# An antibody Fv on the strands and loops of a HicA family toxin

The binder covered a patch of short strands and flanking loops on a bacterial HicA family toxin, part of a type II toxin-antitoxin system. Structures and effects on binding alike came from computation, not measurement.

Target: MYNVIMKRKDVEQKLRKLGWWSGRHGGSHDIWTNGMMTTQVPRHKEINELTAKSILKKARINPPVEDE

Starting Fv: VH: EVQLVESGPALVKPTQTLTLTCSFSGFSVSAKYTKISWIRQPPGKALEWLALIPLKKKSNYITYSSSLKTRLTISKDTSKSQVVLTMTNMDPVDTATYYCARMVLTIKQITRILDLWGRGTLVTVSS VL: QPVLTQPPSASGTPGQRVTISCSGSSSNSDDYGFSWYQQVPGTAPKLLIYGNDKRPSGVPDRFSGSKSATSASLAISGLQSEDEADYYCAADDPNVDGRIVFGGGTKLTVL

In silico complex, binder last:
Amino acid sequence: MYNVIMKRKDVEQKLRKLGWWSGRHGGSHDIWTNGMMTTQVPRHKEINELTAKSILKKARINPPVEDE
Amino acid sequence: EVQLVESGPALVKPTQTLTLTCSFSGFSVSAKYTKISWIRQPPGKALEWLALIPLKKKSNYITYSSSLKTRLTISKDTSKSQVVLTMTNMDPVDTATYYCARMVLTIKQITRILDLWGRGTLVTVSS
Amino acid sequence: QPVLTQPPSASGTPGQRVTISCSGSSSNSDDYGFSWYQQVPGTAPKLLIYGNDKRPSGVPDRFSGSKSATSASLAISGLQSEDEADYYCAADDPNVDGRIVFGGGTKLTVL
């Protein structure tokens, strides 16, 4: 049994498709937002699949607030 | 001009429910991500964050202090430009100056900050 | 809940430089956006520094902020008597949406 990974840029592309954007580098993570909340993306080229799925689930459940 | 004004009772008896109103104006220039937050400060003590509510009508992303969340309710009436905080079961330890403040998300830093504060209202909880 | 630790007091004489520290309690603090608030006695807090080191319009450049790992620092150069106030660090934890955590505050006395 082996660890499954996702490439960070694939996670980032999926976040953009979900309407999230990046704006800040933290100490250990890049900080992404939908304008109301934030999520942290590890800075490594490859991200553990469970971590990536958790990030993307949060983004899918929480779409950006529509501009009125 | 952007303004925030707190209003509510100066004196509350123990066990009663406190209701505070934050009246605001001038947010038409703000991004859709503006929130109102409540912060309190017991006399001579540190600031304590309580709750936040987004001003945008369709947003219902509300967050409470984890230690106080069972006692707090925050709501908004955008037609009156008001945010209301209620806090149940008041106790003398809840004596504090209560502030409302504007919370904004800085675009480049992706950081939430309290860039404008009301003058505060002192609430004393005493028999 | 994260804790931000500040010294309870600090002092300096006019013209000198004073620093006020703010230590985050967790390794997650390295991702924080730090801010600083000045509170002159009897008044509401005022935003002094945001995003670790940015000054809002109207804040003199003798106030500066910095961050190293999990800690933040406020520096006040050219100390003036009107700088006598309470100073609060605060952190925006990107892992917990919307919550701002305040430090315990530092009372600055100008001698």
């Amino acid at each position: 049994m082996y660890n499954v990974i996702m490439k960070r840029k694939d996670v980032e592309q999926k976040l953009r498709k979900l309407g999230w954007w990046s704006g800040r580098h933290g100490g250990s993570h890049d900080i992404w937002t939908n304008g109301m909340m934030t999520t942290q993306v590890p800075r490594h080229k490859e991200i553990n699949e469970l971590t990536a799925k958790s990030i993307l689930k949060k983004a899918r459940i929480n779409p950006p607030v529509e501009d009125e | 001009e952007v303004q925030l004004v707190e209003s509510g009772p100066a004196l509350v008896k123990p066990t009663q429910t406190l209701t505070l109103t934050c009246s605001f104006s001038g947010f038409s220039v703000s991004a859709k991500y503006t929130k109102i937050s409540w912060i309190r400060q017991p006399p001579g003590k540190a600031l304590e964050w309580l709750a936040l509510i987004p001003l945008k009508k369709k947003s219902n992303y509300i967050t409470y202090s984890s230690s106080l969340k069972t006692r707090l309710t925050i709501s908004k009436d955008t037609s009156k430009s008001q945010v209301v905080l209620t806090m149940t079961n008041m106790d003398p330890v809840d004596t504090a100056t209560y502030y409302c403040a504007r919370m904004v998300l800085t675009i480049k830093q992706i950081t939430r900050i309290l860039d404008l504060w009301g003058r505060g209202t002192l609430v004393t909880v005493s028999s | 809940q994260p804790v931000l630790t500040q010294p309870p007091s600090a002092s300096g004489t006019p013209g000198q430089r004073v620093t006020i520290s703010c230590s985050g309690s967790s390794s997650n603090s390295d991702d924080y956006g730090f801010s600083w608030y000045q509170q002159v006695p009897g008044t509401a807090p005022k935003l002094l520094i945001y995003g670790n080191d940015k000054r809002p319009s109207g804040v003199p450049d003798r106030f500066s902020g910095s961050k190293s790992a999990t800690s933040a620092s406020l520096a006040i150069s050219g100390l003036q008597s009107e700088d006598e106030a309470d100073y609060y660090c605060a952190a925006d934890d990107p892992n917990v949406d919307g919550r701002i955590v305040f430090g315990g505050g530092t009372k600055l006395t100008v001698l």

Heavy- and light-chain residues carry the prefixes H: and L:, target residues carry none, and numbering is sequential along each chain. The strands presented W21, G23, R24, I31, T33, T38 and Q40, bordered by loops at G26–S28 and G35–M37 and by the tail from V65. Each design was built on, and compared with, the best so far, called the template.

## The tail and the flanking loops

The first design combined H:K32H and L:D97M. H:K32 had rested against D67, while L:D97 had contacted M37, hydrogen-bonded to T38 and formed a salt bridge with K58. This Fv was predicted to bind less tightly. No reliable pose emerged. Methionine cannot reproduce the aspartate's polar bonds, a plausible but unisolated cause.

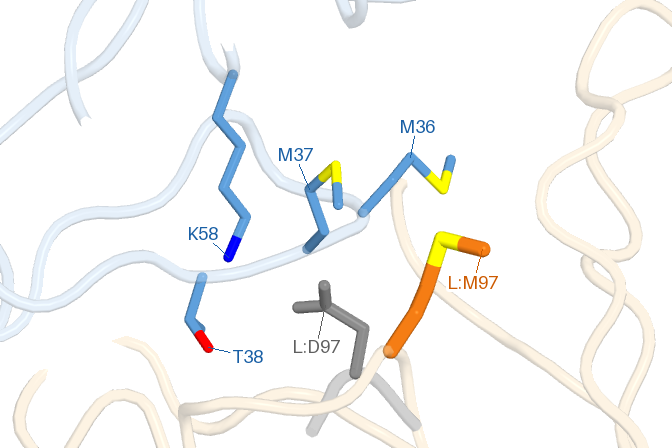
L:D97M near M36, M37, T38 and K58, with the old side chain gray, the new one orange and target residues blue. The close-ups each come from a single predicted structure, whose polar contacts are dashed; the discussion ignores those that don't recur across predictions.

H:K32G, L:D30E and L:N95S replaced the D67 contact, an aspartate bonded to G27 and S28, and an asparagine grazing Q40. The modelled complex appeared about as stable as the template's. Glutamate kept both bonds, serine still grazed Q40, and H:K56 gained a salt bridge with D67, perhaps offsetting the lost lysine.

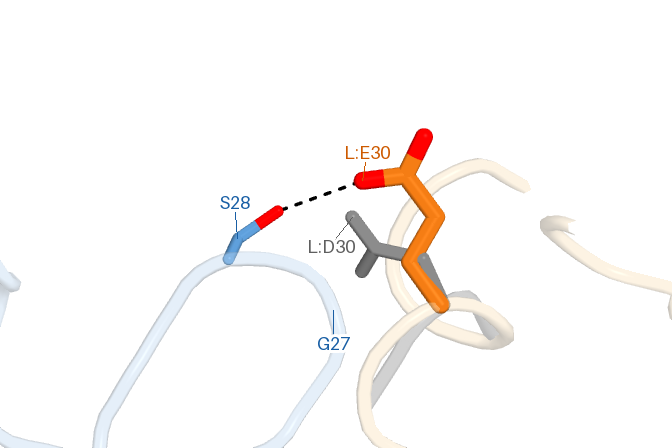
L:D30E beside G27 and S28.

## The strand face

H:I110H, L:D30Q and L:P94S came next. H:I110 had lain across G23, R24, I31 and T33, L:D30 against G27 and S28, and L:P94 against I31 and Q40. Predicted association was strongly disfavored. The pose was uncertain, possibly because both nonpolar contacts with I31 had turned polar at once.

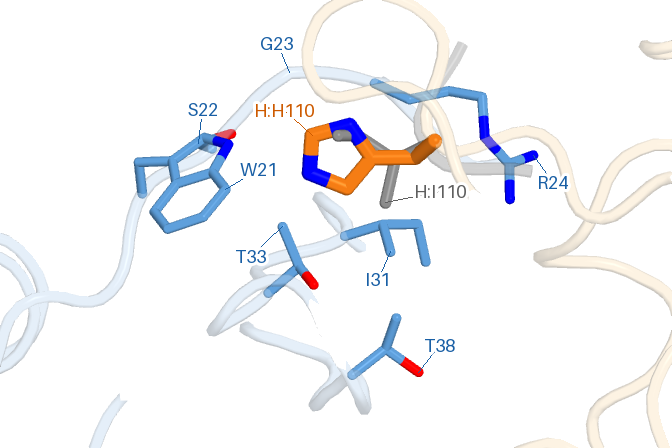
H:I110H among W21, G23, R24, I31 and T33.

H:Q109G, H:I110Y and L:D30V altered a residue with a backbone hydrogen bond to R24, the same isoleucine, and the S28 partner. The set was a predicted loss for binding, again without a dependable pose. Tyrosine may have been too bulky for the strand face, although the three effects could not be separated.

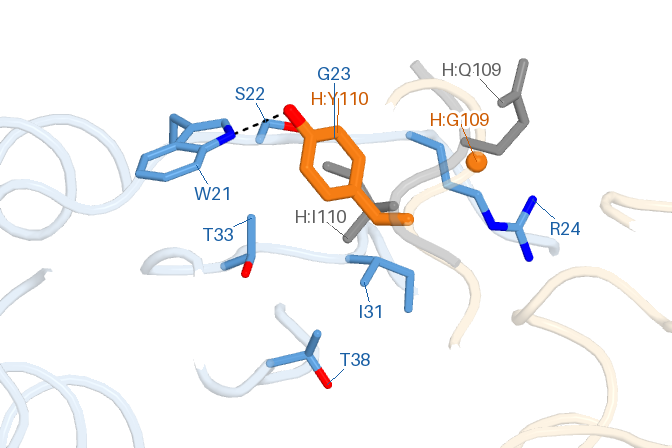
H:I110Y and H:Q109G near G23, R24, I31 and T33.

H:P54D, H:I110V and H:R112F replaced a proline lying on M36, the isoleucine, and an arginine skimming M36–T38. Together they raised predicted binding and became the template. Valine kept G23, R24 and T33 but lost I31, and the other two residues touched the target only lightly. Valine preserved a branched, nonpolar shape, but the contacts did not explain the gain.

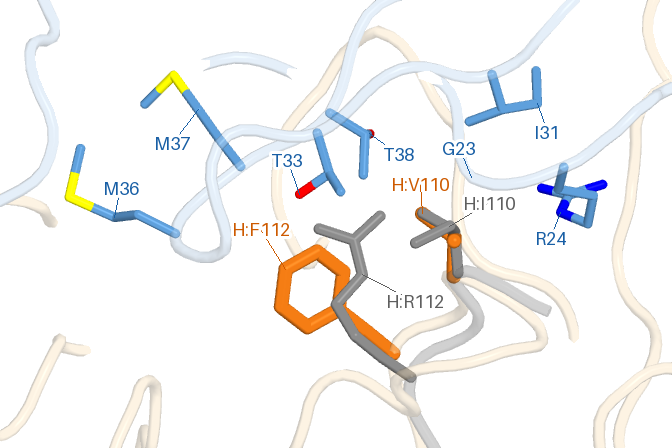
H:I110V and H:R112F near G23, R24, I31, T33 and M36–T38.

H:V110Q alone then replaced that valine on G23, R24 and T33. It seemed to hurt binding in the model, and no pose was well defined. A long polar side chain probably suited this partly nonpolar patch poorly.

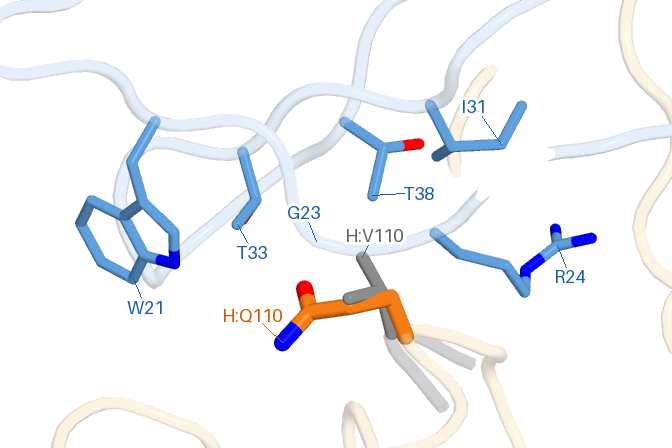
H:V110Q near G23, R24, I31 and T33.

L:P94E removed the proline that met I31 and Q40. The Fv was expected to bind less tightly. Glutamate only brushed Q40, and the bonds from L:D30 to S28 and L:D31 to Q40 disappeared. The ring had likely both covered I31 and held its loop in shape.

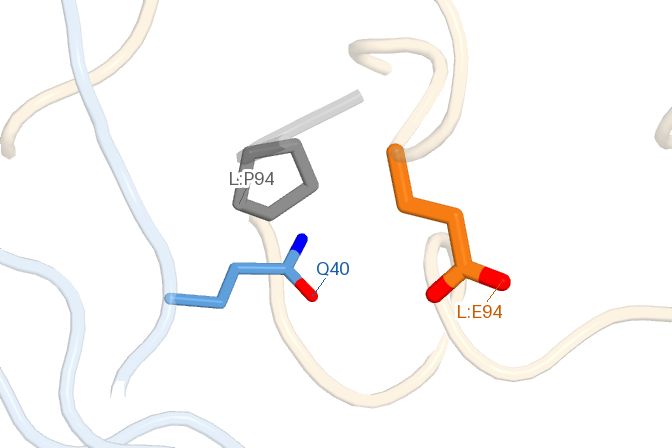
L:P94E beside Q40, with the old binder laid onto the new pose.

H:V110N put a shorter amide in place of the valine on G23, R24 and T33. The computed complex appeared less stable. Asparagine contacted G23, I31 and T33 and hydrogen-bonded to the I31 backbone, but left R24. One bond apparently did not repay the cost of burying a polar group.

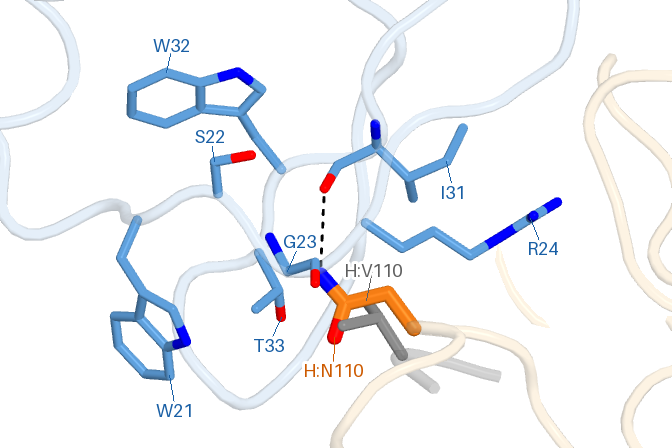
H:V110N among G23, R24, I31 and T33.

## The rim of the interface

H:T111S and L:D30W changed a threonine grazing R24 and the aspartate on G27 and S28. Predicted association was on par with the template. Neither new residue held a steady contact, and the pose shifted. Added packing on W21, I31 and T38 may have balanced the losses there and at R24.

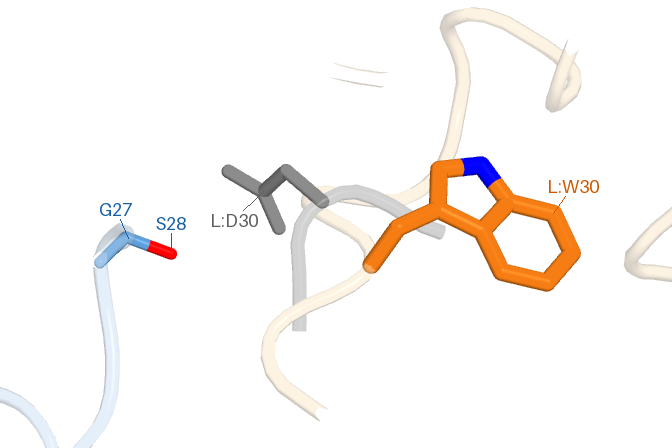
L:D30W near G27 and S28.

H:I107R and L:N95I replaced an isoleucine with no steady contact and an asparagine now hydrogen-bonded to Q40. The pair was a computed gain for binding and was carried forward. H:R107 lay against W21 and bonded to it through its backbone, whereas L:I95 only skimmed Q40. H:V110 regained I31 but left R24. Arginine packs well on aromatic rings, which may have helped, though neither replacement was tested alone.

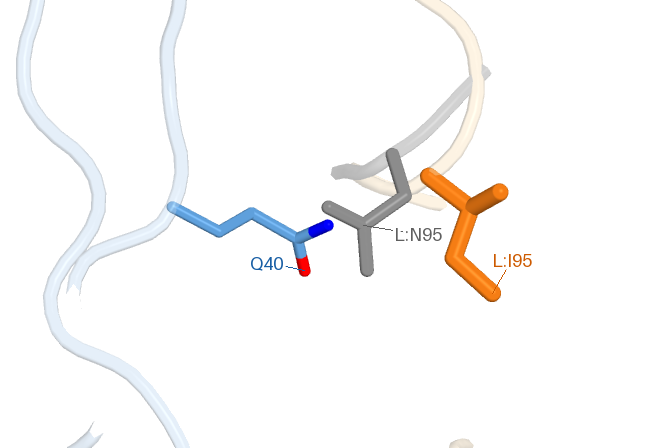
L:N95I beside Q40, with the old binder laid onto the new pose.

H:S30E changed a serine that had no steady target contact. It raised predicted binding and entered the template. Glutamate made no steady contact either, although H:V110 returned to R24. The effect was presumably indirect, perhaps through loop shape or attraction to a basic target.

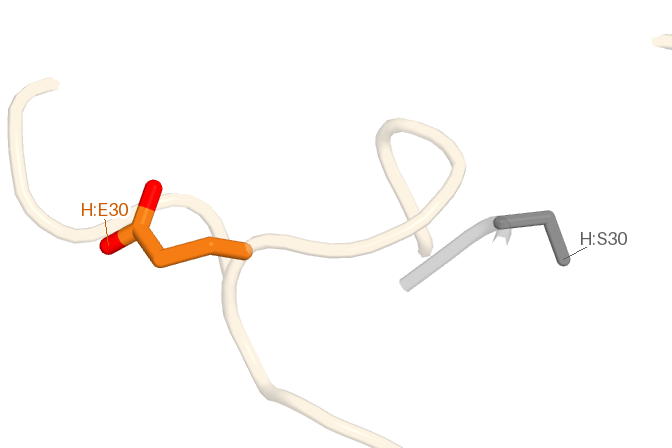
H:S30E, with the old binder laid onto the new pose and no target residue close enough to draw.

## Around R24 and its neighbors

H:Q109L, L:D30E and L:P94E replaced a glutamine now grazing G23 and R24, the aspartate on G27 and S28, and the proline on I31 and Q40. The combination seemed to hurt modelled binding severely. H:L109 made backbone bonds with R24, but L:E30 lost S28 and L:E94 lost I31. Heavy-chain packing on M36 and T38 also fell away, suggesting a disturbance across the site.

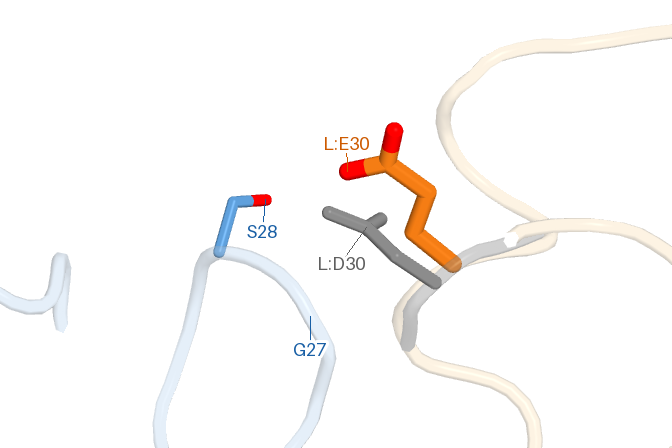
L:D30E against G27 and S28.

H:Q109L and L:D30E were then tested with the proline retained, again altering contacts at G23, R24, G27 and S28. This Fv was predicted to bind far less tightly. Leucine's backbone bonded to R24, but the same S28, M36 and T38 contacts vanished, so L:P94E was not needed for a large drop. Since an earlier design had tolerated L:D30E, either the leucine or the changed template may have been responsible.

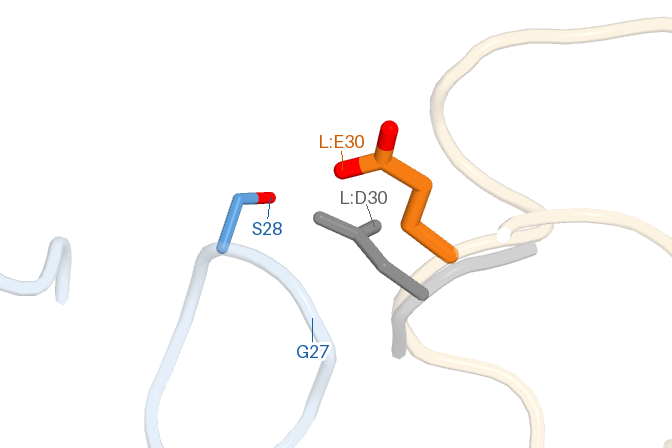
L:D30E next to G27 and S28.

H:R107W and H:Q109E replaced the arginine on W21 and the glutamine near G23 and R24. The modelled complex appeared much less stable. Tryptophan only grazed W21, and glutamate formed no salt bridge with R24. Packing on M36 and the backbone bond from L:D92 to R24 were lost. The rigid ring perhaps could not lie where the flexible arginine had.

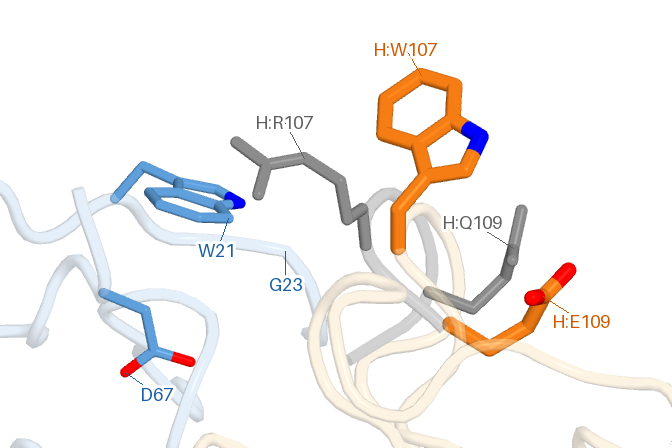
H:R107W and H:Q109E near W21, G23 and D67.

L:P94E was tried alone on this template, where proline still met I31 and Q40. Computed association was strongly disfavored, and no trustworthy pose remained. This supported the inference that a flexible, charged residue was ill suited beside I31.

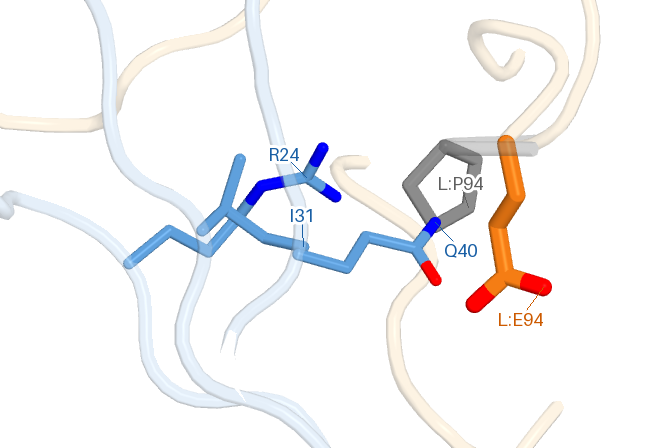
L:P94E near R24, I31 and Q40.

H:Q109S shortened the glutamine that skimmed G23 and R24. It was predicted to be roughly binding-neutral. Serine made the same light contacts, suggesting that a small, uncharged polar residue sufficed.

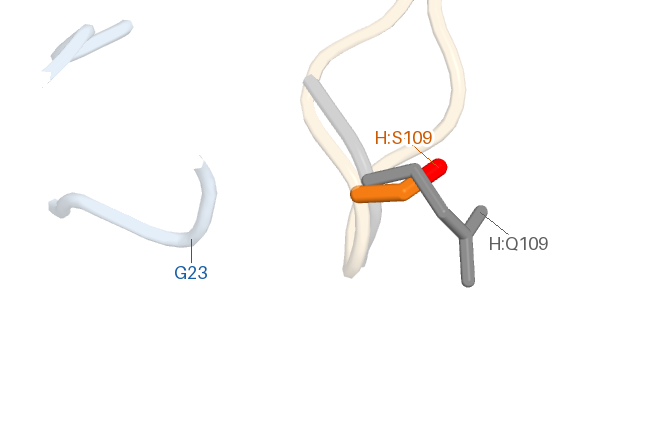
H:Q109S beside G23.

L:D31N and L:G33M changed an aspartate hydrogen-bonded to R24 and G27–H29, and a glycine grazing R24. They kept predicted binding about steady. Asparagine preserved the network and methionine packed on R24, while H:R107 lost its backbone bond to W21. Hydrogen bonding at L:31 therefore seemed to matter more than charge.

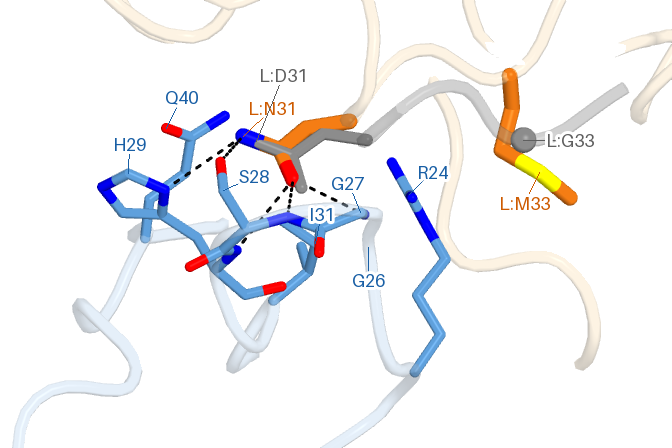
L:D31N and L:G33M near R24, G26–H29 and Q40.

L:G33A added a methyl group to that glycine near R24. It seemed to hurt binding in the prediction. Alanine packed on R24, but H:V110 and L:D92 lost their R24 contacts, and H:R107 lost its bond to W21. Crowding alone was an unlikely explanation, since the larger methionine had been tolerated alongside L:D31N.

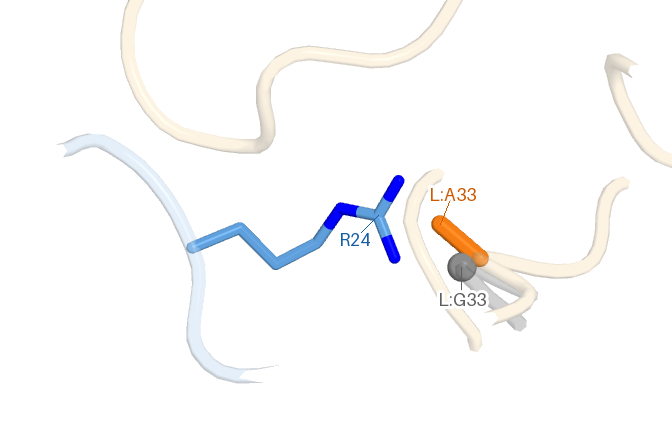
L:G33A beside R24.

## The interface as a whole

The best design carried H:S30E, H:P54D, H:I107R, H:I110V, H:R112F and L:N95I. It was predicted to bind far better than the starting Fv, with moderate confidence in the modelled interface.

Final Fv: VH: EVQLVESGPALVKPTQTLTLTCSFSGFSVEAKYTKISWIRQPPGKALEWLALIDLKKKSNYITYSSSLKTRLTISKDTSKSQVVLTMTNMDPVDTATYYCARMVLTRKQVTFILDLWGRGTLVTVSS VL: QPVLTQPPSASGTPGQRVTISCSGSSSNSDDYGFSWYQQVPGTAPKLLIYGNDKRPSGVPDRFSGSKSATSASLAISGLQSEDEADYYCAADDPIVDGRIVFGGGTKLTVL

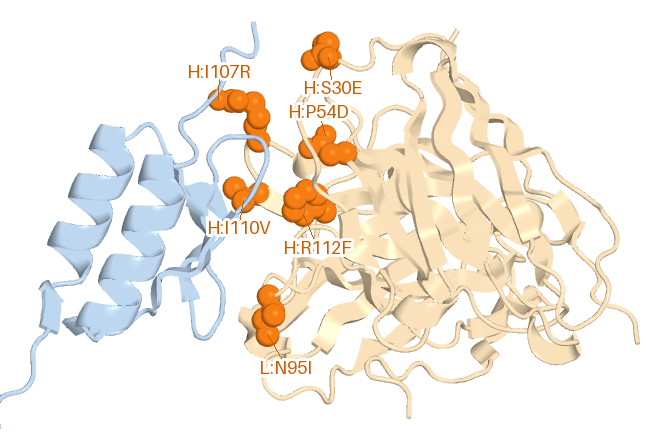
The final complex, with the target pale blue, the binder pale orange and side chains that differ from the start as orange spheres.

The predictions favored a compact, branched, nonpolar residue at H:110 over G23, R24, I31 and T33, and proline at L:94 against I31 and Q40. The favored design also placed arginine at H:107 on W21, glutamate at H:30 outside the contact area, and an uncharged polar residue at H:109. H:Y33, H:K56 and H:L105 covered M36.

Polar bonds framed this packing. Aspartate, or possibly asparagine, at L:31 engaged the G27–H29 backbone, while aspartates at L:92 and L:97 met R24 and T38. L:D30 bonded to G27 and S28 but was sometimes replaceable. The predictions argued against amides at H:110, glutamate at L:94 and alanine at L:33. Less certainly, because they were tested only in combination, they disfavored rings at H:110, tryptophan at H:107, leucine or glutamate at H:109, and methionine at L:97.